Biochemist: The target is an LpdD-like chaperone-like domain-containing protein: MVRTLTVTAGTGRYRIEVLTTLTAEGLIVQILGGEKPHVGAVALALPRPSLSSPGKLRASTTVVPLYGHRDDEIARPAAEKLAVACAQPVVVVAGVHIEAATREDIEILVANVSEAVEELTRLVAAEQSRK

The starting minibinder is: RYFEPYIKDPRYILLSEEEVQIGRFVIGVFKYRTPKELLFEIHILDLKTGEKYLFLIYIQDDDFQ

Co-folded model of the target and the binder:
């Protein structure tokens, strides 16, 4: 059975929604928000044992930036974090846009994404710990 | 020269740039690193159609020199 989770962070023009489909072997994640949610990048992260730090997982991540702006900077870190934390493949599609965004606008958006991804990580870990 | 680097972040140190033509396709690879990542920036150009493809591969670990 396919399960879904939605996590949100921020308000107004800074609102972020993270829509997640949990599968038997992997997560399908959409990070959407701002004034114009869209498809701006996709990232696929695969967990693997670290060569440099025994006992740790790291990620190898393939990224396609679709619109030439910074959504790959959102998609990649989220995919990497979730893949390592969940020990599963993760695909993230990101599309977060504020028109004429200032540096401060971007910092708020990034913080909201980080908050939502942290909460998602906790929720997925709780699901995996259950039988 | 067919490709310009996509990555503009100065934390990524360019290690190499390679280009090869295989039939109608040109493939370019920019290889970068940070202490914690290897990054391959891969471009493909179809010389017949003019179509371009770009993808990035990040390989995360704890010590790259």
């Amino acid at each position: 059975m396919v399960r879904t989770l939605t996590v949100t962070a921020g308000t107004g023009r800074y609102r972020i929604e993270v829509l997640t489909t949990l599968t038997a072997e992997g997560l399908i994640v959409q990070i959407l928000g701002g004034e114009k949610p869209h498809v701006g990048a996709v990232a696929l992260a695969l967990p693997r044992p670290s060569l440099s730090s025994p006992g740790k997982l790291r990620a190898s991540t393939t990224v396609v930036p679709l619109y030439g702006h910074r959504d790959d900077e959102i998609a990649r870190p989220a995919a990497e974090k979730l893949a390592v934390a969940c020990a599963q493949p993760v695909v993230v599609v990101a599309g977060v846009h504020i028109e004429a965004a200032t540096r401060e606008d971007i910092e708020i958006l990034v913080a909201n994404v980080s908050e939502a991804v942290e909460e998602l990580t906790r929720l997925v870990a709780a699901e995996q710990s259950r039988k | 020269r067919y490709f310009e680097p996509y990555i503009k972040d100065p934390r990524y140190i360019l290690l190499s740039e390679e280009e090869v033509q295989i039939g109608r396709f040109v493939i370019g690879v920019f290889k970068y690193r940070t202490p914690k990542e290897l990054l391959f920036e891969i471009h493909i150009l179809d010389l017949k159609t003019g179509e371009k493809y770009l993808f990035l591969i990040y390989i995360q670990d704890d010590d790259f020199q």

Structural biologist: Every structure and binding outcome we discuss is computed, not measured.

Biochemist: The first mutant carries K48E, F55V, Y58F and I59Y. Binder Lys48 has no lasting contact, while Phe55 rests on target Val64. Binder Tyr58 pairs backbones with target Thr61 and lies against Val63 and Arg76, and Ile59 grazes target Arg48, Ala59 and Ser60. Do the changes improve or spoil binding?

Structural biologist: They improve predicted binding, so this becomes the incumbent, the design we build on. Tyr59 now leans on target Arg48, Phe58 keeps the old contacts, Val55 only brushes target residues 62 to 64, and Glu48 stays free. An aromatic ring against arginine may explain the gain, but no change is isolated.

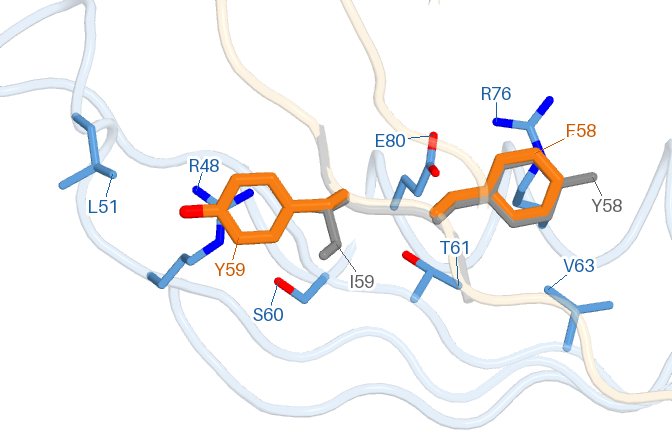
Y58F and I59Y near target Arg48, Val63 and Arg76, with old side chains gray, new ones orange and target residues blue. In every panel, a dashed line is a polar contact in that particular model; the text counts only contacts that most of the models share.

Biochemist: I7T, R33V and E51Q replace binder residues with no stable target contact. Is the effect on affinity positive, negative or null?

Structural biologist: About null, as predicted, so the incumbent stays. The replacements also make no lasting contact, which probably explains it.

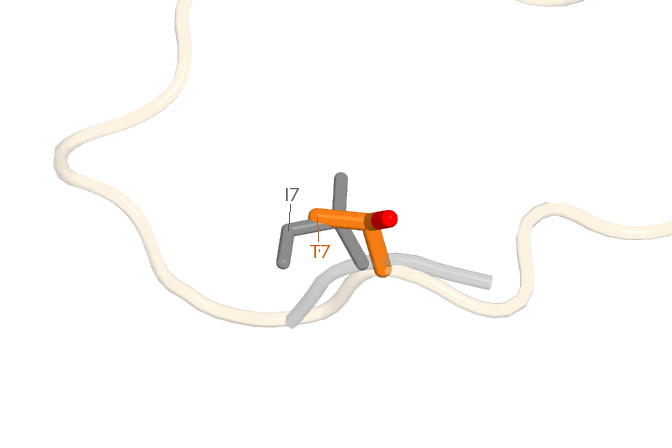
I7T, with no target residue near enough to draw.

Biochemist: Take Y6W, Y59T and D61K. Binder Tyr6 touches target Pro65 and hydrogen-bonds to Asp72, Tyr59 meets target Arg48, and Asp61 hydrogen-bonds to the target loop of Ser50, Leu51 and Ser52. Would this mutant bind less well than the incumbent?

Structural biologist: Yes, far less well in the prediction, with no reliable placement on the target. That loop's hydroxyls and backbone amides suit a carboxylate, so lysine is a plausible culprit.

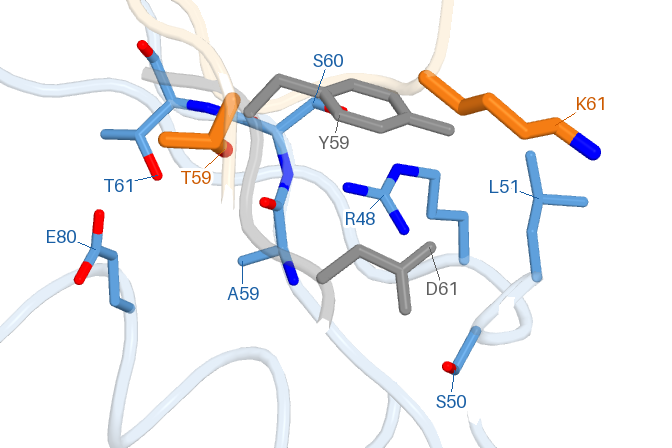
D61K and Y59T overlaid on the incumbent's pose, near target Arg48 and Ser50.

Biochemist: Next come E37L, L56S, F58Y and D61N. Binder Glu37 forms a salt bridge with target Arg76, and Leu56 pairs backbones with target Val63 and touches Pro65. Phe58 lies on target Val63 and Arg76, and Asp61 holds the serine loop. Do these help or harm binding?

Structural biologist: They greatly harm predicted binding, leaving no trustworthy pose. The starting design accommodates Tyr58, so I suspect the lost carboxylates or leucine more.

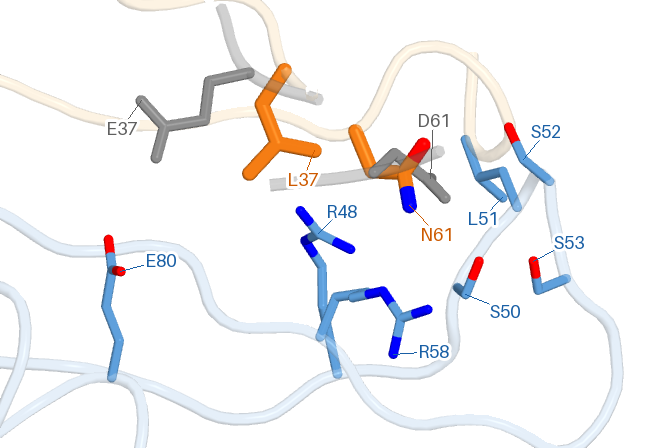
D61N and E37L on the incumbent's pose, near target Ser50, Ser52 and Glu80.

Biochemist: What about K52F, Q60S and D61V? Binder Lys52 has no regular partner, Gln60 hydrogen-bonds to target Arg48 and Ala59 and rests on Arg58, and Asp61 grips the loop. Is the effect positive, negative or null?

Structural biologist: Strongly negative for computed affinity, and the new contacts are uncertain. Valine's side chain cannot accept hydrogen bonds, and serine may be too short to replace glutamine.

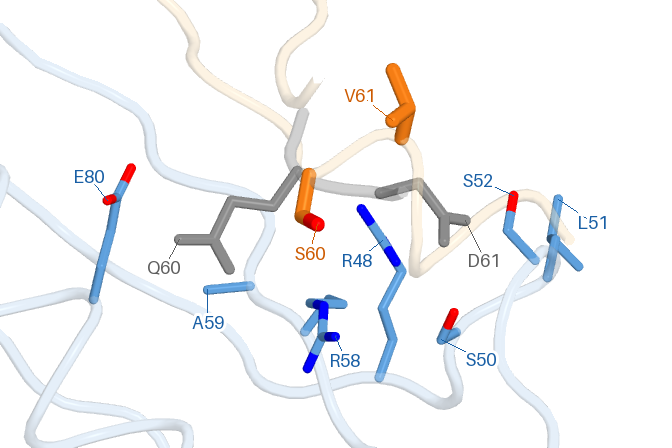
D61V and Q60S on the incumbent's pose, near target Ser52, Arg58 and Ala59.

Biochemist: Consider Y6K, E37V, Q60L and D63S. The old residues meet target Asp72, Arg76, Ala59 and, faintly, Ser52, respectively. Would binding be weaker?

Structural biologist: Yes, it is predicted to be much weaker, without a dependable pose. Losing side-chain hydrogen bonds and a salt bridge together could explain it, even with binder Asp61 retained.

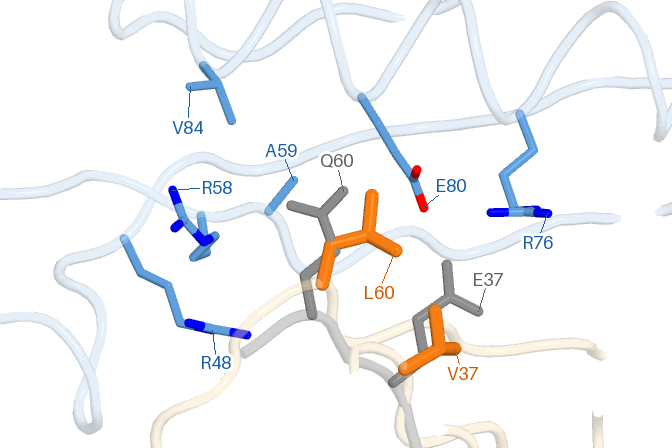
Q60L and E37V on the incumbent's pose, near target Ala59 and Arg76.

Biochemist: With I57T, Q60W and D61M, the old residues respectively skim target Thr61 and Thr62, bond to Ala59, and hold the serine loop. Does binding improve or suffer?

Structural biologist: Modelled binding suffers badly, and no placement is convincing. Two bulky side chains probably fit poorly where smaller polar ones make hydrogen bonds.

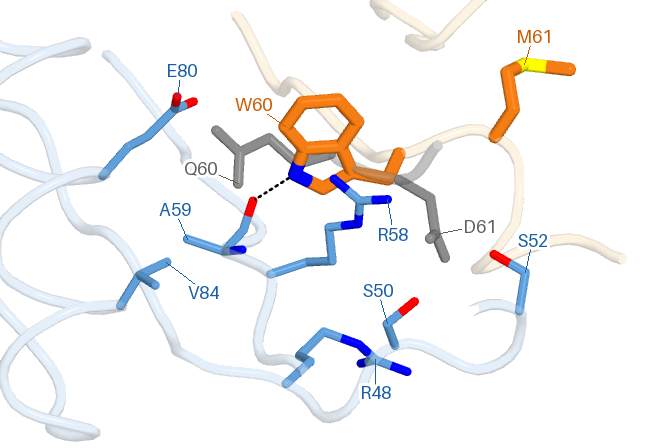
Q60W and D61M near target Arg48, Ser52 and Arg58.

Biochemist: Now Y6R, L56R and Q60N. Binder Tyr6 and Leu56 share target Pro65, while Gln60 lies along target Arg58. Which way does affinity move, if at all?

Structural biologist: Sharply down in the prediction, with no clear pose. Arginines may cover proline poorly, and asparagine shortens the amide's reach.

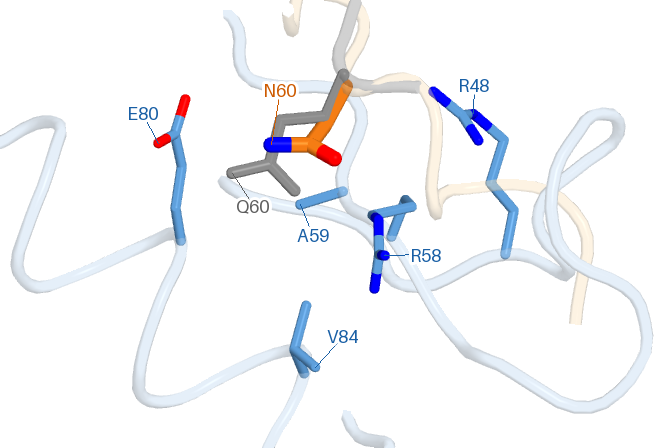
Q60N on the incumbent's pose, near target Arg58 and Ala59.

Biochemist: In V55I, L56G, Y59F and D61I, the valine only grazes the target strand, while the others contact target Pro65, Arg48 and the serine loop. Would this bind less well?

Structural biologist: Yes, expected binding is far poorer, and the contacts are unresolved. Glycine may loosen the binder's pairing strand, and isoleucine cannot reproduce aspartate's hydrogen bonds.

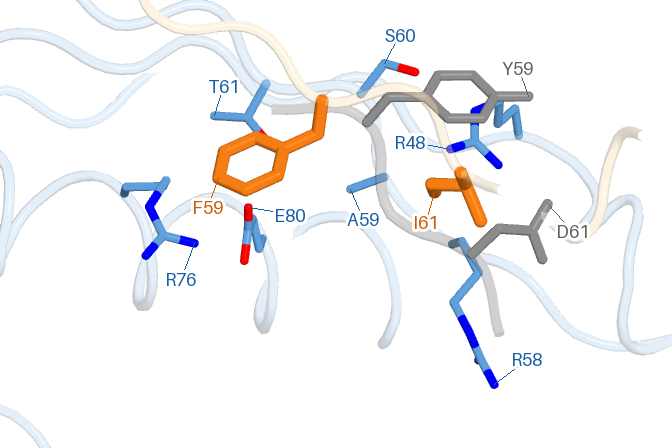
D61I and Y59F on the incumbent's pose, near target Arg48 and Ala59.

Biochemist: V55I returns with F58L and D61S. Binder Val55 skims the strand, Phe58 covers target Val63 and Arg76, and Asp61 bonds to the loop. Do they improve or spoil binding?

Structural biologist: They spoil predicted binding severely, and no firm pose emerges. Leucine lacks the ring's flat face and serine lacks the charge; either could matter.

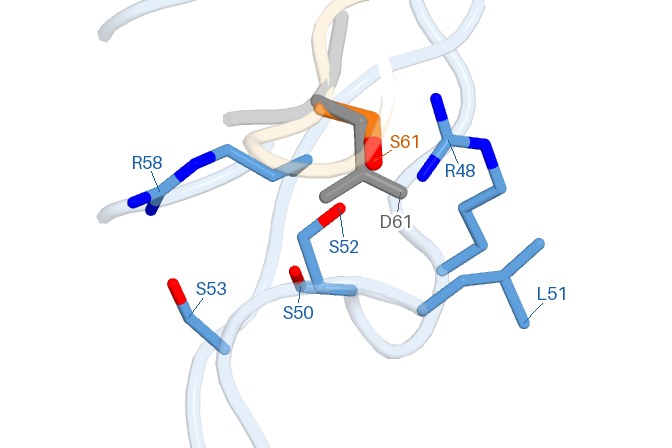
D61S on the incumbent's pose, near target Ser50 and Ser52.

Biochemist: Y6I, L56W and D61Y alter two partners of target Pro65 and the aspartate at the serine loop. Positive, negative or null?

Structural biologist: Very negative for modelled affinity, with no credible placement. The new rings may crowd their sites, and isoleucine has no hydroxyl for target Asp72.

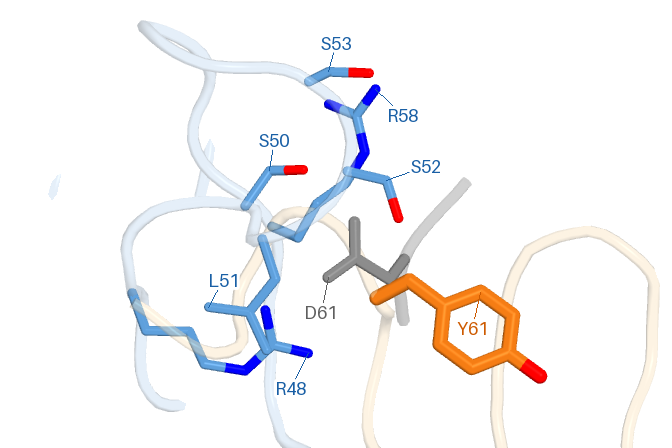
D61Y on the incumbent's pose, near target Arg48, Ser50 and Ser52.

Biochemist: How about Y6F, E37R and L54A? Binder Tyr6 bonds to target Asp72, Glu37 pairs with target Arg76 but sits near Glu80, and Leu54 touches target Pro65. Would binding weaken?

Structural biologist: Yes, greatly, by prediction, and the pose is uncertain. Arg37 might suit target Glu80 but would probably repel Arg76. The lost hydroxyl and trimmed leucine could also contribute.

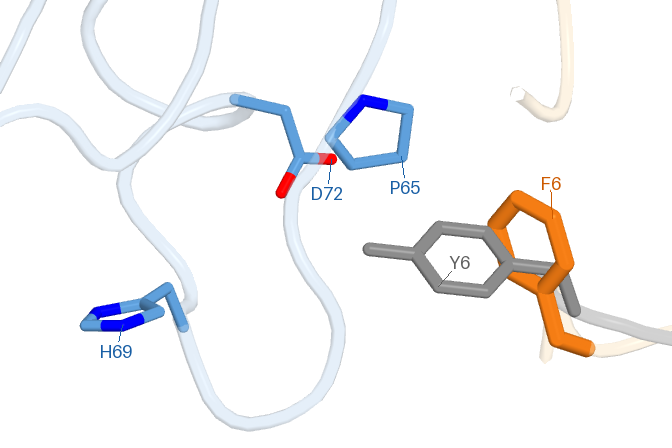
Y6F on the incumbent's pose, near target Pro65, His69 and Asp72.

Biochemist: Then L54I, L56Y, Q60A and D63E. Both binder leucines touch target Pro65, Gln60 meets target Arg58 and Ala59, and Asp63 brushes target Ser52. Is binding helped or hurt?

Structural biologist: Computed binding is badly hurt, with no reliable contacts to inspect. The fit around proline may be disturbed, and alanine removes glutamine's amide.

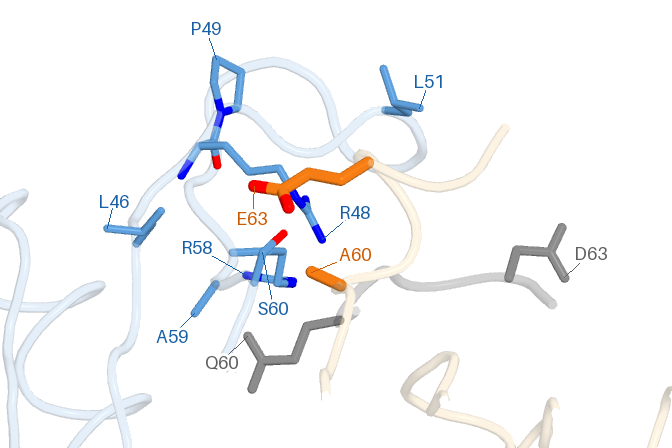
Q60A and D63E on the incumbent's pose, near target Leu51, Arg58 and Ala59.

Biochemist: For Y12Q, L56K, Y59R and D61A, binder Tyr12 just reaches target Arg76, and the others contact target Pro65, Arg48 and the serine loop. What is the effect on affinity?

Structural biologist: A large predicted loss, without a settled pose. Adding positive charge near target Arg48 while removing a carboxylate is plausibly unfavorable.

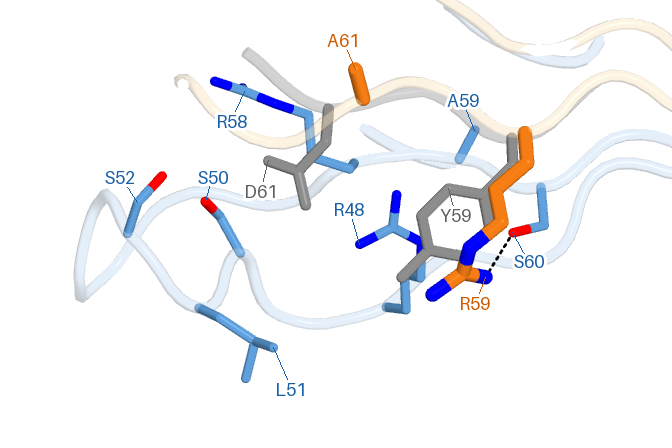
D61A and Y59R near target Arg48, Ser50 and Ser52.

Biochemist: Take Y6E, L56K and F58W. Binder Tyr6 contacts target Pro65 and Asp72, Leu56 target Val63 and Pro65, and Phe58 target Thr61, Val63 and Arg76. Would this bind less well than the incumbent?

Structural biologist: Yes, less well, as modelled. Glu6 has no lasting contact. Lys56 keeps its backbone bond but trades target Pro65 for a salt bridge with Asp72, and Trp58 preserves its predecessor's contacts. Binder Ile57 gains packing against target Thr62, while Asp61 loses it against target Leu51. The new bridge apparently cannot make up for reduced cover on the proline, though the changes are not separated.

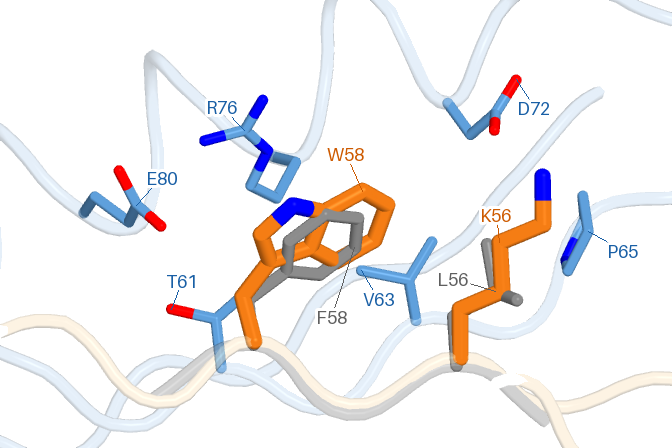
F58W and L56K near target Val63, Pro65, Asp72 and Arg76.

Biochemist: Next are E37R, L54A, L56P and F58P. The first two positions contact target Arg76 and Pro65, and the others pair backbones with target Val63 and Thr61. Does this improve or spoil binding?

Structural biologist: It spoils predicted binding drastically, leaving no believable pose. Proline lacks a backbone amide hydrogen and distorts strands, so the pairing probably fails.

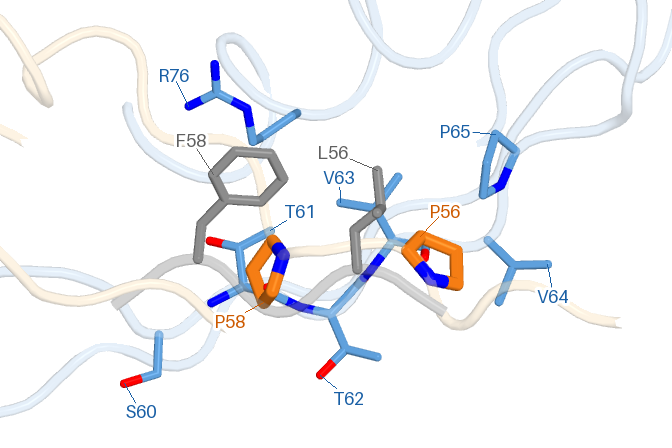
F58P and L56P on the incumbent's pose, near target Thr61 and Val63.

Biochemist: I7T, R11N and E18K replace residues without persistent target contacts. Is the effect positive, negative or null?

Structural biologist: Positive for predicted affinity, and all three carry into the new incumbent. None gains a stable contact, so the contacts at these positions do not explain the improvement.

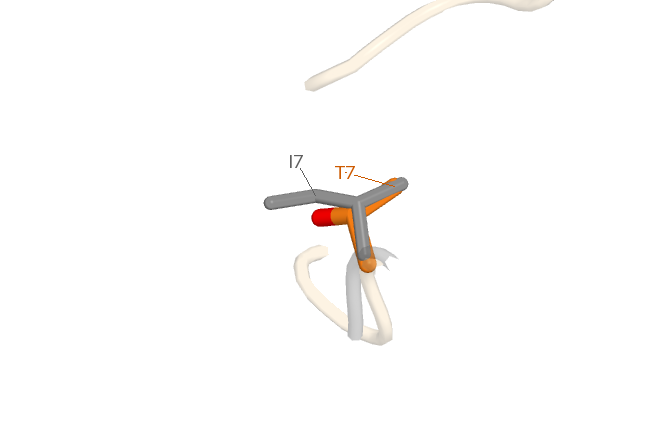
I7T, with no target residue close enough to show.

Biochemist: On that background come Y12E, E37R, L54Y and V55M. Binder Tyr12 grazes target Arg76 and Glu37 bridges to it, Leu54 touches target Pro65, and Val55 skims the strand. Would binding be poorer?

Structural biologist: Yes, far poorer in the prediction, with placement unclear. Repulsion between Arg37 and target Arg76 is again plausible, though that change never appears alone.

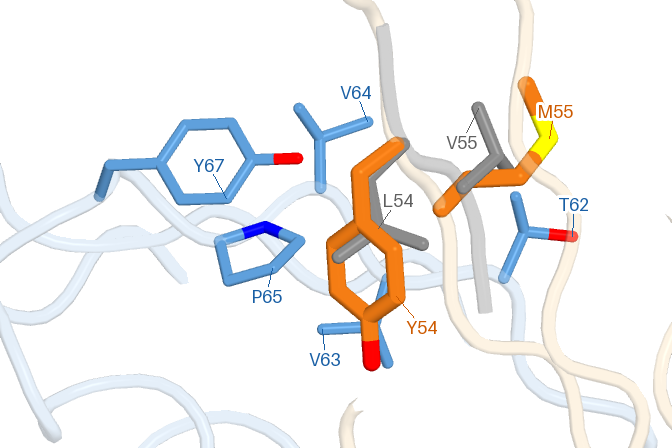
V55M and L54Y on the incumbent's pose, near target Val64, Pro65 and Tyr67.

Biochemist: And Y6F, V55A, F58H and Y59R? Binder Tyr6 meets target Pro65 and Asp72, Val55 brushes the strand, Phe58 covers target Val63 and Arg76, and Tyr59 rests on target Arg48. Do they help or harm?

Structural biologist: They harm computed binding greatly, and no pose is dependable. Arg59 may repel target Arg48, histidine offers a more polar ring, and Phe6 has no hydroxyl for target Asp72.

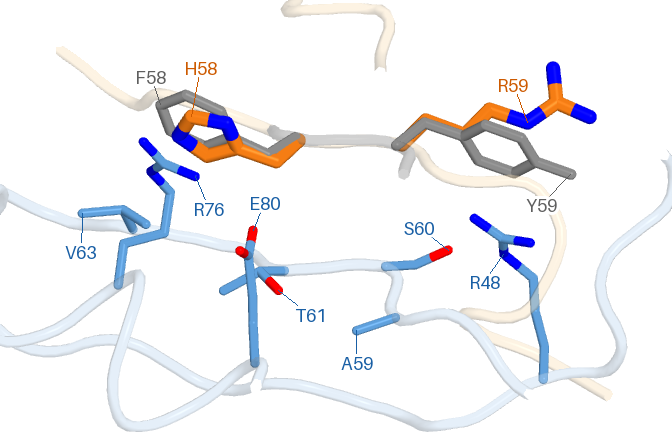
Y59R and F58H on the incumbent's pose, near target Arg48, Val63 and Arg76.

Biochemist: Which design is best overall?

Structural biologist: The one carrying I7T, R11N, E18K, K48E, F55V, Y58F and I59Y. It has a confidently modelled interface and is predicted to bind far better than the start: RYFEPYTKDPNYILLSEKEVQIGRFVIGVFKYRTPKELLFEIHILDLETGEKYLVLIFYQDDDFQ

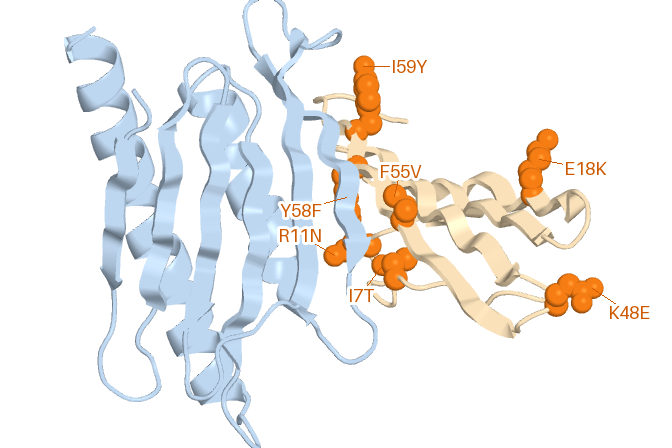
The final complex, with the target pale blue, the binder pale orange and side chains that differ from the start as orange spheres.

Biochemist: So what does this target want from a binder?

Structural biologist: The predictions favor a strand whose positions 56, 58 and 60 pair backbones with target Val63, Thr61 and Ala59. At one end, binder Leu54, Leu56 and Tyr6 give target Pro65 a nonpolar cover, with the tyrosine also bonding to target Asp72. In the middle, aromatic Phe58 and Tyr59 lie against target Arg76 and Arg48, and acidic Glu37 also pairs with that Arg76.

At the other end they favor polar and acidic side chains. Binder Gln60 meets target Arg58 and Ala59. Binder Asp61 holds the serine loop and, in the final design, bridges to target Arg48, while binder Asp62, never varied, engages target Ser53 and Arg58.

They disfavor positive charge facing the target's arginines, proline or glycine in the pairing strand, less cover on Pro65, and replacing binder Glu37, Gln60 or Asp61. Every mutant combines several changes, so each single-position preference remains an inference.